A binder for this site on an archaeal CHAD domain-containing protein faced a problem of mixed chemistry. The surface, formed by helices and a connecting loop, set nonpolar side chains and small alanines among charged and polar groups. Covering the nonpolar parts could pay, but any polar group buried along with them would need a partner to replace the water it lost.

The target sequence was: MPPVRKLLEKVKARFAKRKSAKKERVLGKIRKLKDELRGLNVNIAFYENAIDELASALEISKGAKTTMAITLQRKDLERRLKDSRSALSSFKTRRNEILRSIGEKSLGYS

The starting design, a 75-residue minibinder, was: MSKKEKEIKKLKKEIRKLMKKLLKNAKGDEDAIIKVIAILQKFLKVLFSGGGNLDKIIKDLKKIKKKLEKMLKKM

Every structure and every verdict on binding here was computed, and none was measured.

The binder presented two helices. On the first, Lys12 and Arg16 formed salt bridges with target Glu53, while Arg16, Met19, Lys20 and Leu23 gathered around target Ile60. The second ran from the target's Ala69 and Ile70 past Ala57 to Glu53, with binder Phe48 in the loop just beyond. A script chose the replacements, and each round was compared with the best design so far, called the reference.

Round 1 made the replacement K3P, early in the binder's first helix, where Lys3 had no lasting contact with the target. The variant scored about level with the reference, which stayed as it was. Pro3 made no lasting contact either. Proline disrupts the middle of a helix but is often tolerated in its opening turn, which probably explained the indifference.

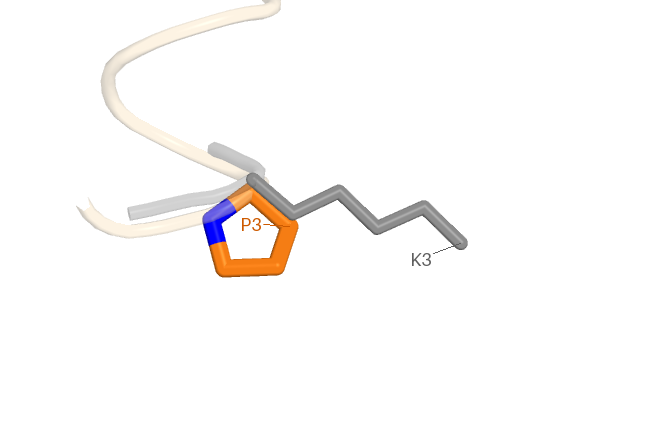
K3P is shown with no target residue near enough to draw; in the close-ups the old side chain is gray, the new one orange and target residues blue. The close-ups each come from a single predicted structure, whose polar contacts are dashed; a bond that most other predictions lack is treated as absent in the text.

Round 2 combined K20R and F48L. Binder Lys20 had rested on target Ile60, and Phe48 had lain against target Phe46, Ala50, Glu53 and Leu54. By the model, this variant was far less likely to bind. It could not be placed on the target with confidence, and the blame could not be divided between the replacements.

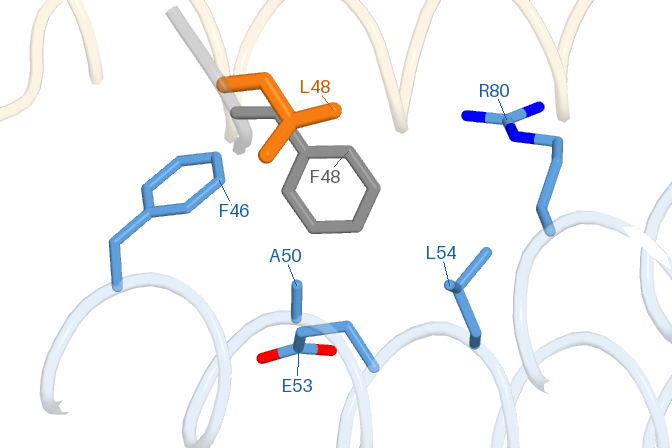
F48L is overlaid on the reference pose near target Phe46, Ala50, Glu53 and Leu54.

Round 3 tried L44M alone, in the second helix, where Leu44 had pressed against target Glu53 and Ala57. The modelled interface deteriorated sharply, leaving no reliable binding position. Methionine is also nonpolar, but it is longer and more flexible, so this spot seemed to depend on leucine's particular shape.

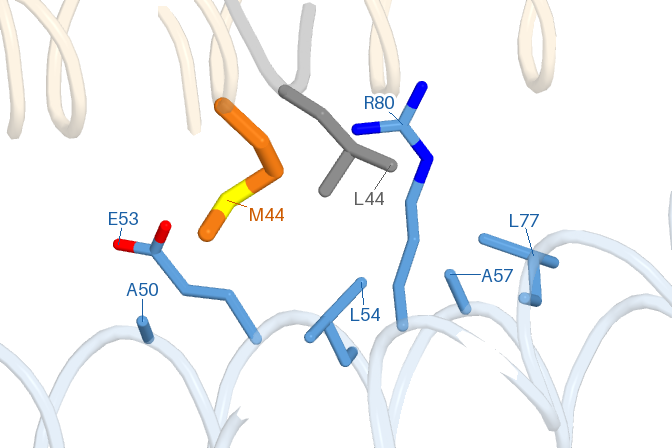
L44M is shown among target Ala50, Glu53, Leu54 and Ala57.

In round 4, M19R changed a first-helix methionine that had touched target Ile60. The result scored far below the reference. No trustworthy pose emerged, plausibly because a charged group was a poor neighbor for the hydrocarbon side chain of Ile60.

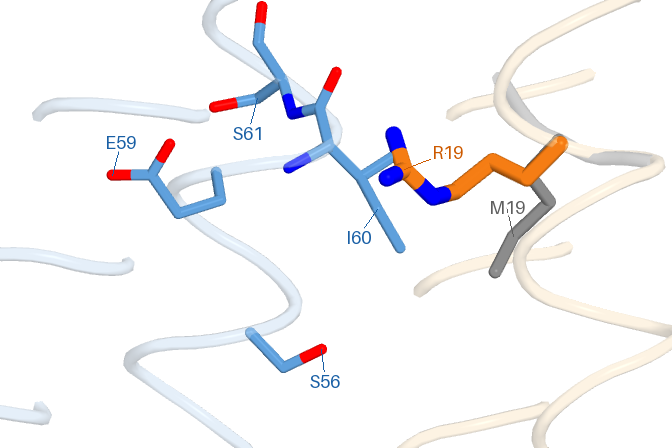
M19R is overlaid on the reference pose beside target Ser56, Glu59 and Ile60.

Round 5 paired M19S with L23Q. Both old residues had leaned on target Ile60, and Leu23 had also reached target Ala64. Binding became much less likely, by the model, and the binder's placement was uncertain. Making both side chains polar presumably stripped nonpolar cover from Ile60, though neither was tested alone.

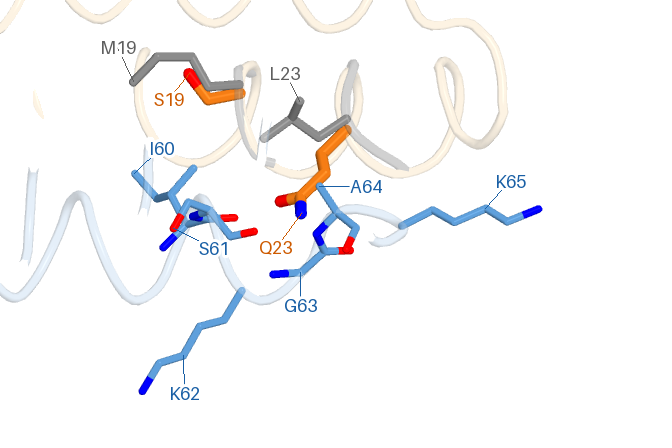
L23Q and M19S are overlaid on the reference pose near target Ile60, Ser61 and Ala64.

Round 6 brought together K27L, L40V and F48M. Lys27, in the loop between the binder's helices, had grazed target Lys65; Leu40 had met target Ala57 and Gln73; and Phe48 had covered the patch around target Phe46. This design fell far below the reference in score. With no dependable pose and changes at such scattered places, the contacts offered no specific explanation.

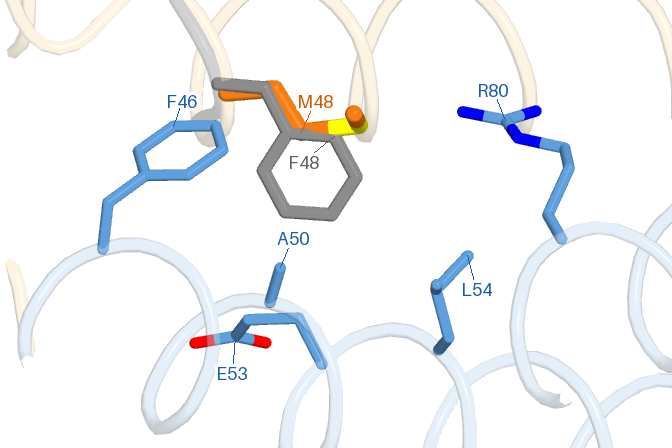
F48M is overlaid on the reference pose near target Phe46, Ala50 and Leu54.

Round 7 joined M19S to K27E, altering the methionine on target Ile60 and the lysine that brushed target Lys65. The modelled interface deteriorated severely, and the binder found no convincing position. Serine at binder position 19 was common to this round and round 5, which cast suspicion on that small polar side chain without isolating it.

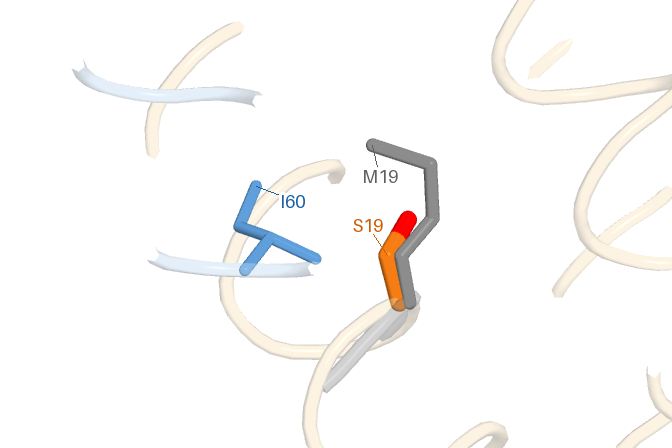
M19S is overlaid on the reference pose next to target Ile60.

Round 8 tested K20M, replacing the lysine that lay against target Ile60. The model judged the variant much less likely to bind and gave it no secure pose. The contacts did not explain this, but a more hydrophobic side chain beside Ile60 was evidently not enough in itself.

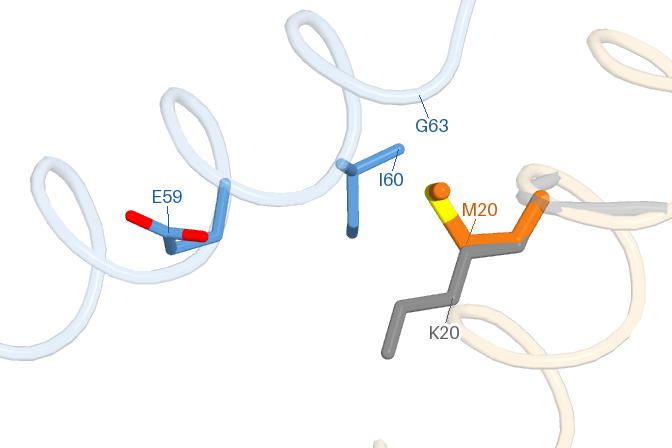
K20M is overlaid on the reference pose near target Glu59, Ile60 and Gly63.

Round 9 made R16G and L44I. Binder Arg16 had paired with target Glu53 and touched Ile60, while Leu44 had sat on target Glu53 and Ala57. The pair scored well below the reference, a large loss that left the pose unresolved. Glycine removed a salt-bridging side chain and tends to loosen helices, and isoleucine branches closer to the backbone than leucine, so either could have contributed.

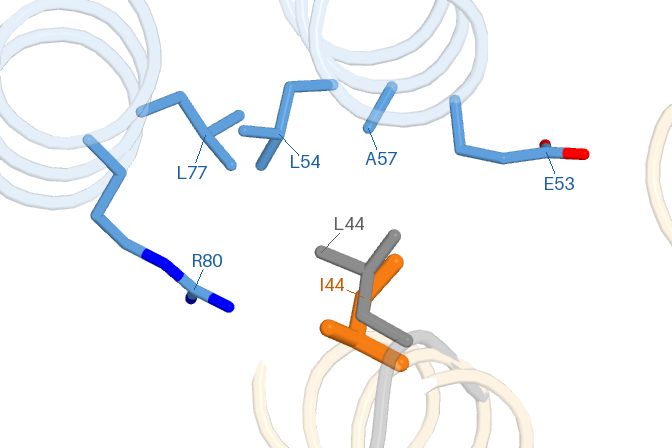
L44I is overlaid on the reference pose near target Glu53, Leu54 and Ala57.

The replacement in round 10 was I37R, at a second-helix residue nestled against target Ala69, Ile70 and Gln73. By the model, the chance of binding dropped steeply. No credible complex was predicted, probably because a long, charged side chain could not be accommodated on this largely nonpolar patch.

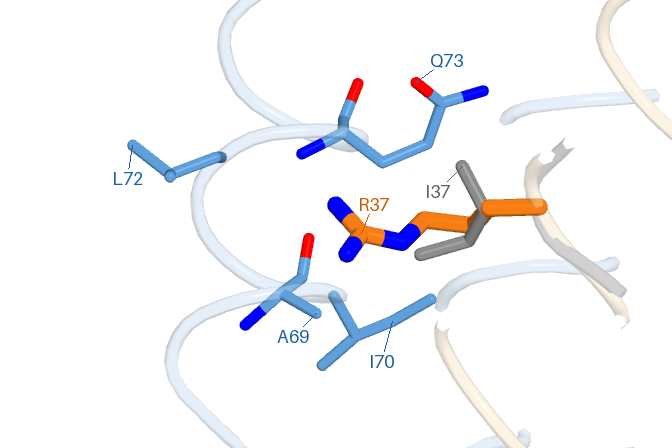
I37R is overlaid on the reference pose beside target Ala69, Ile70 and Gln73.

Round 11 combined Q41E and L44A. Binder Gln41 had hydrogen-bonded to target Gln73, and Leu44 had bridged target Glu53 and Ala57. The modelled interface deteriorated badly, with no firm placement. Alanine would have left a gap where leucine had been, and glutamate lacked glutamine's ability to donate a side-chain hydrogen bond; their effects could not be separated.

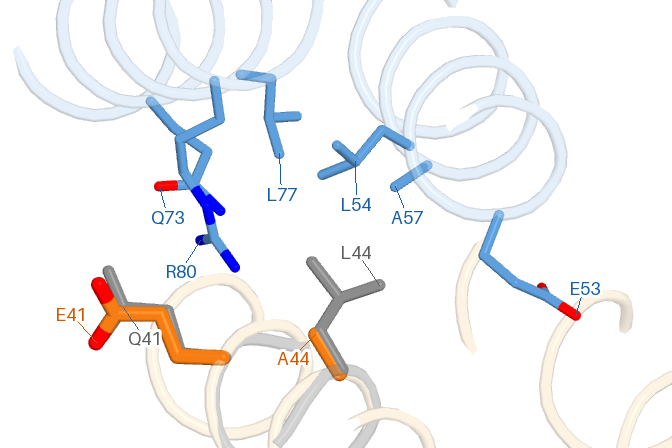
L44A and Q41E are overlaid on the reference pose near target Glu53, Ala57, Gln73 and Arg80.

Round 12 tried M19L, again at the methionine against target Ile60. The variant scored above the reference and took its place, so Leu19 was carried forward. The leucine only skimmed Ile60, so added direct contact did not explain the gain. A compact, nonpolar, helix-favoring residue may instead have steadied the binder, which would also fit the results with arginine and serine.

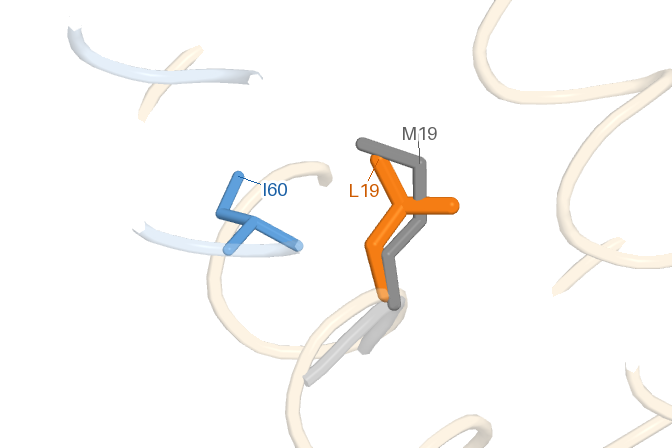
M19L is shown beside target Ile60.

Round 13 introduced I33R and L44I. In the new reference, Ile33 of the second helix rested on target Thr67, and Leu44 still met target Glu53 and Ala57. This design was far less likely to bind, by the model. Arg33 hydrogen-bonded to the backbone of target Gly63 and touched Ala64, and Ile44 kept leucine's partners. Elsewhere, binder Ile34 gained contact with target Ile70, but hydrogen bonds from binder Glu30 to the target Ala69 backbone and from binder Gln41 to target Gln73 disappeared. The second helix seemed to have shifted at a net cost.

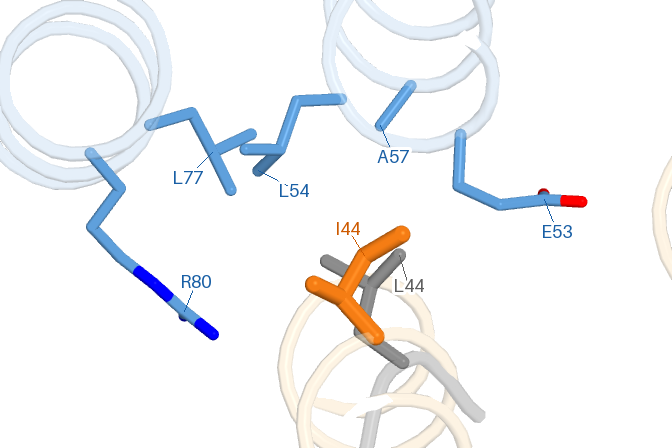
L44I is shown near target Glu53, Leu54 and Ala57.

Round 14 made G28D, I33V and L47V. Binder loop residue Gly28 had lightly touched target Lys65 and Thr67, Ile33 had rested on Thr67, and Leu47 had lain against target Glu53. The variant scored below the reference and was set aside. Asp28 and Val47 kept the old contacts, while Val33 met target Ile70 instead. Binder Arg16 and Glu30 lost hydrogen bonds to target Ser56 and Thr67, respectively, perhaps because the shorter valines let the helices settle differently.

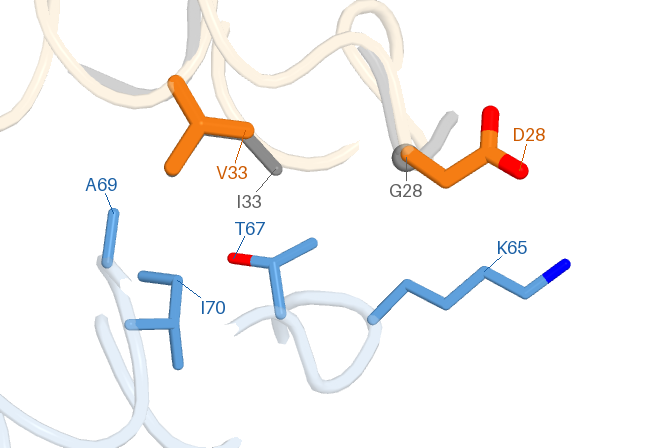
I33V and G28D are shown near target Lys65, Thr67, Ala69 and Ile70.

Round 15 paired L23Y with L40H. Leu23 had touched target Ile60 and Ala64, while Leu40 was by now only loosely in contact with target Ala57 and Gln73. The modelled interface improved, and both replacements joined Leu19 in the reference. Tyr23 kept the old partners and extended to target Ser61 and Ile70, and His40 settled against target Ala57 and Ile60. Binder Gln41 also gained a hydrogen bond to target Asp76, although Arg16 lost its bond to target Ser56. The rings probably filled space that the leucines had left open, but neither could be credited alone.

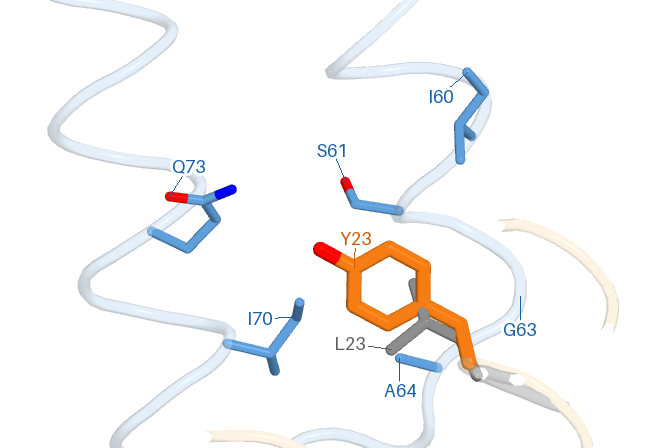
L23Y is shown among target Ile60, Ser61, Ala64 and Ile70.

Round 16 combined K20I, Q41N and F48I. Lys20 had lain on target Ile60, Gln41 had hydrogen-bonded to target Gln73, Asp76 and Arg80, and Phe48 had covered target Phe46, Ala50, Glu53 and Leu54. By the model, this design was more likely to bind, and it became the reference. Both isoleucines kept their predecessors' partners, while Asn41 retained only the bond to Gln73. Binder Arg16 regained its hydrogen bond to target Ser56, and the backbone of binder Leu47 formed one with target Asn49. More compact side chains may have allowed a closer seating, though no single replacement was shown to be responsible.

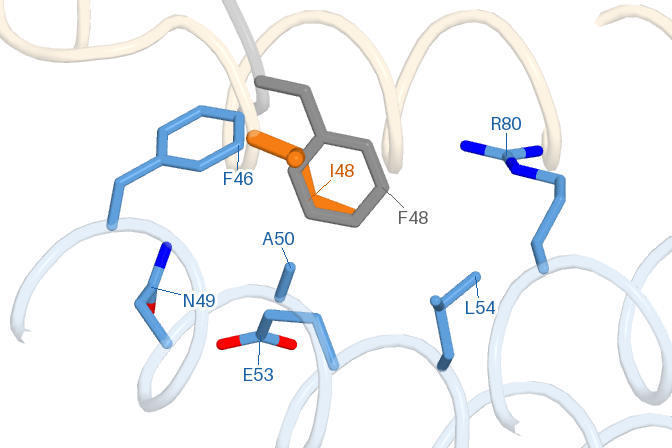
F48I is shown among target Phe46, Asn49, Ala50, Glu53 and Leu54.

That design was the best overall. Carrying M19L, K20I, L23Y, L40H, Q41N and F48I, it scored far above the start and had a confidently predicted interface.

Its sequence was: MSKKEKEIKKLKKEIRKLLIKLYKNAKGDEDAIIKVIAIHNKFLKVLISGGGNLDKIIKDLKKIKKKLEKMLKKM

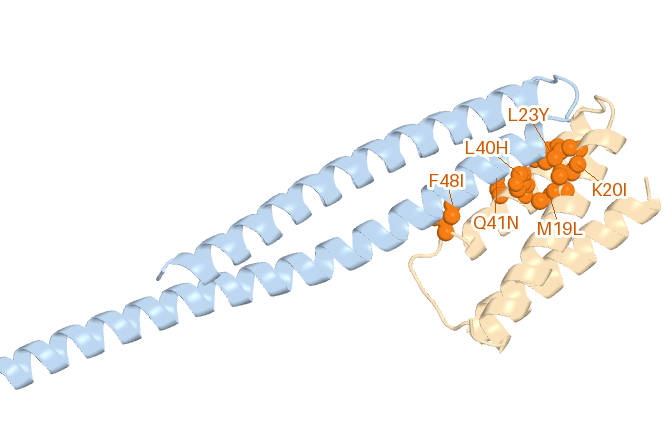
The final complex is shown with the target in pale blue, the binder in pale orange and the side chains that differ from the start as orange spheres.

Taken together, the predictions favored a binder that surrounded target Ile60 with well-fitted side chains: isoleucine at binder position 20 and rings at 23 and 40, with leucine close by at 19. Along the second helix they favored keeping Ile33 near target Thr67, Ile37 against target Ala69 and Ile70, and Leu44 over target Ala57, followed by a nonpolar residue such as Ile48 on the Phe46 and Leu54 patch. The favored polar anchors were binder Lys12 and Arg16 facing target Glu53, Glu30 at the target Ala69 backbone, and a neutral amide at 41 for target Gln73.

The clearest things to avoid, by the model, were arginine at binder position 19 or 37 and methionine at 20 or 44, each harmful alone. Serine at 19, and isoleucine or alanine at 44, appeared only in poorly scoring combinations. Nonpolar character alone did not satisfy this surface in the predictions; the shape of each side chain appeared to matter as well.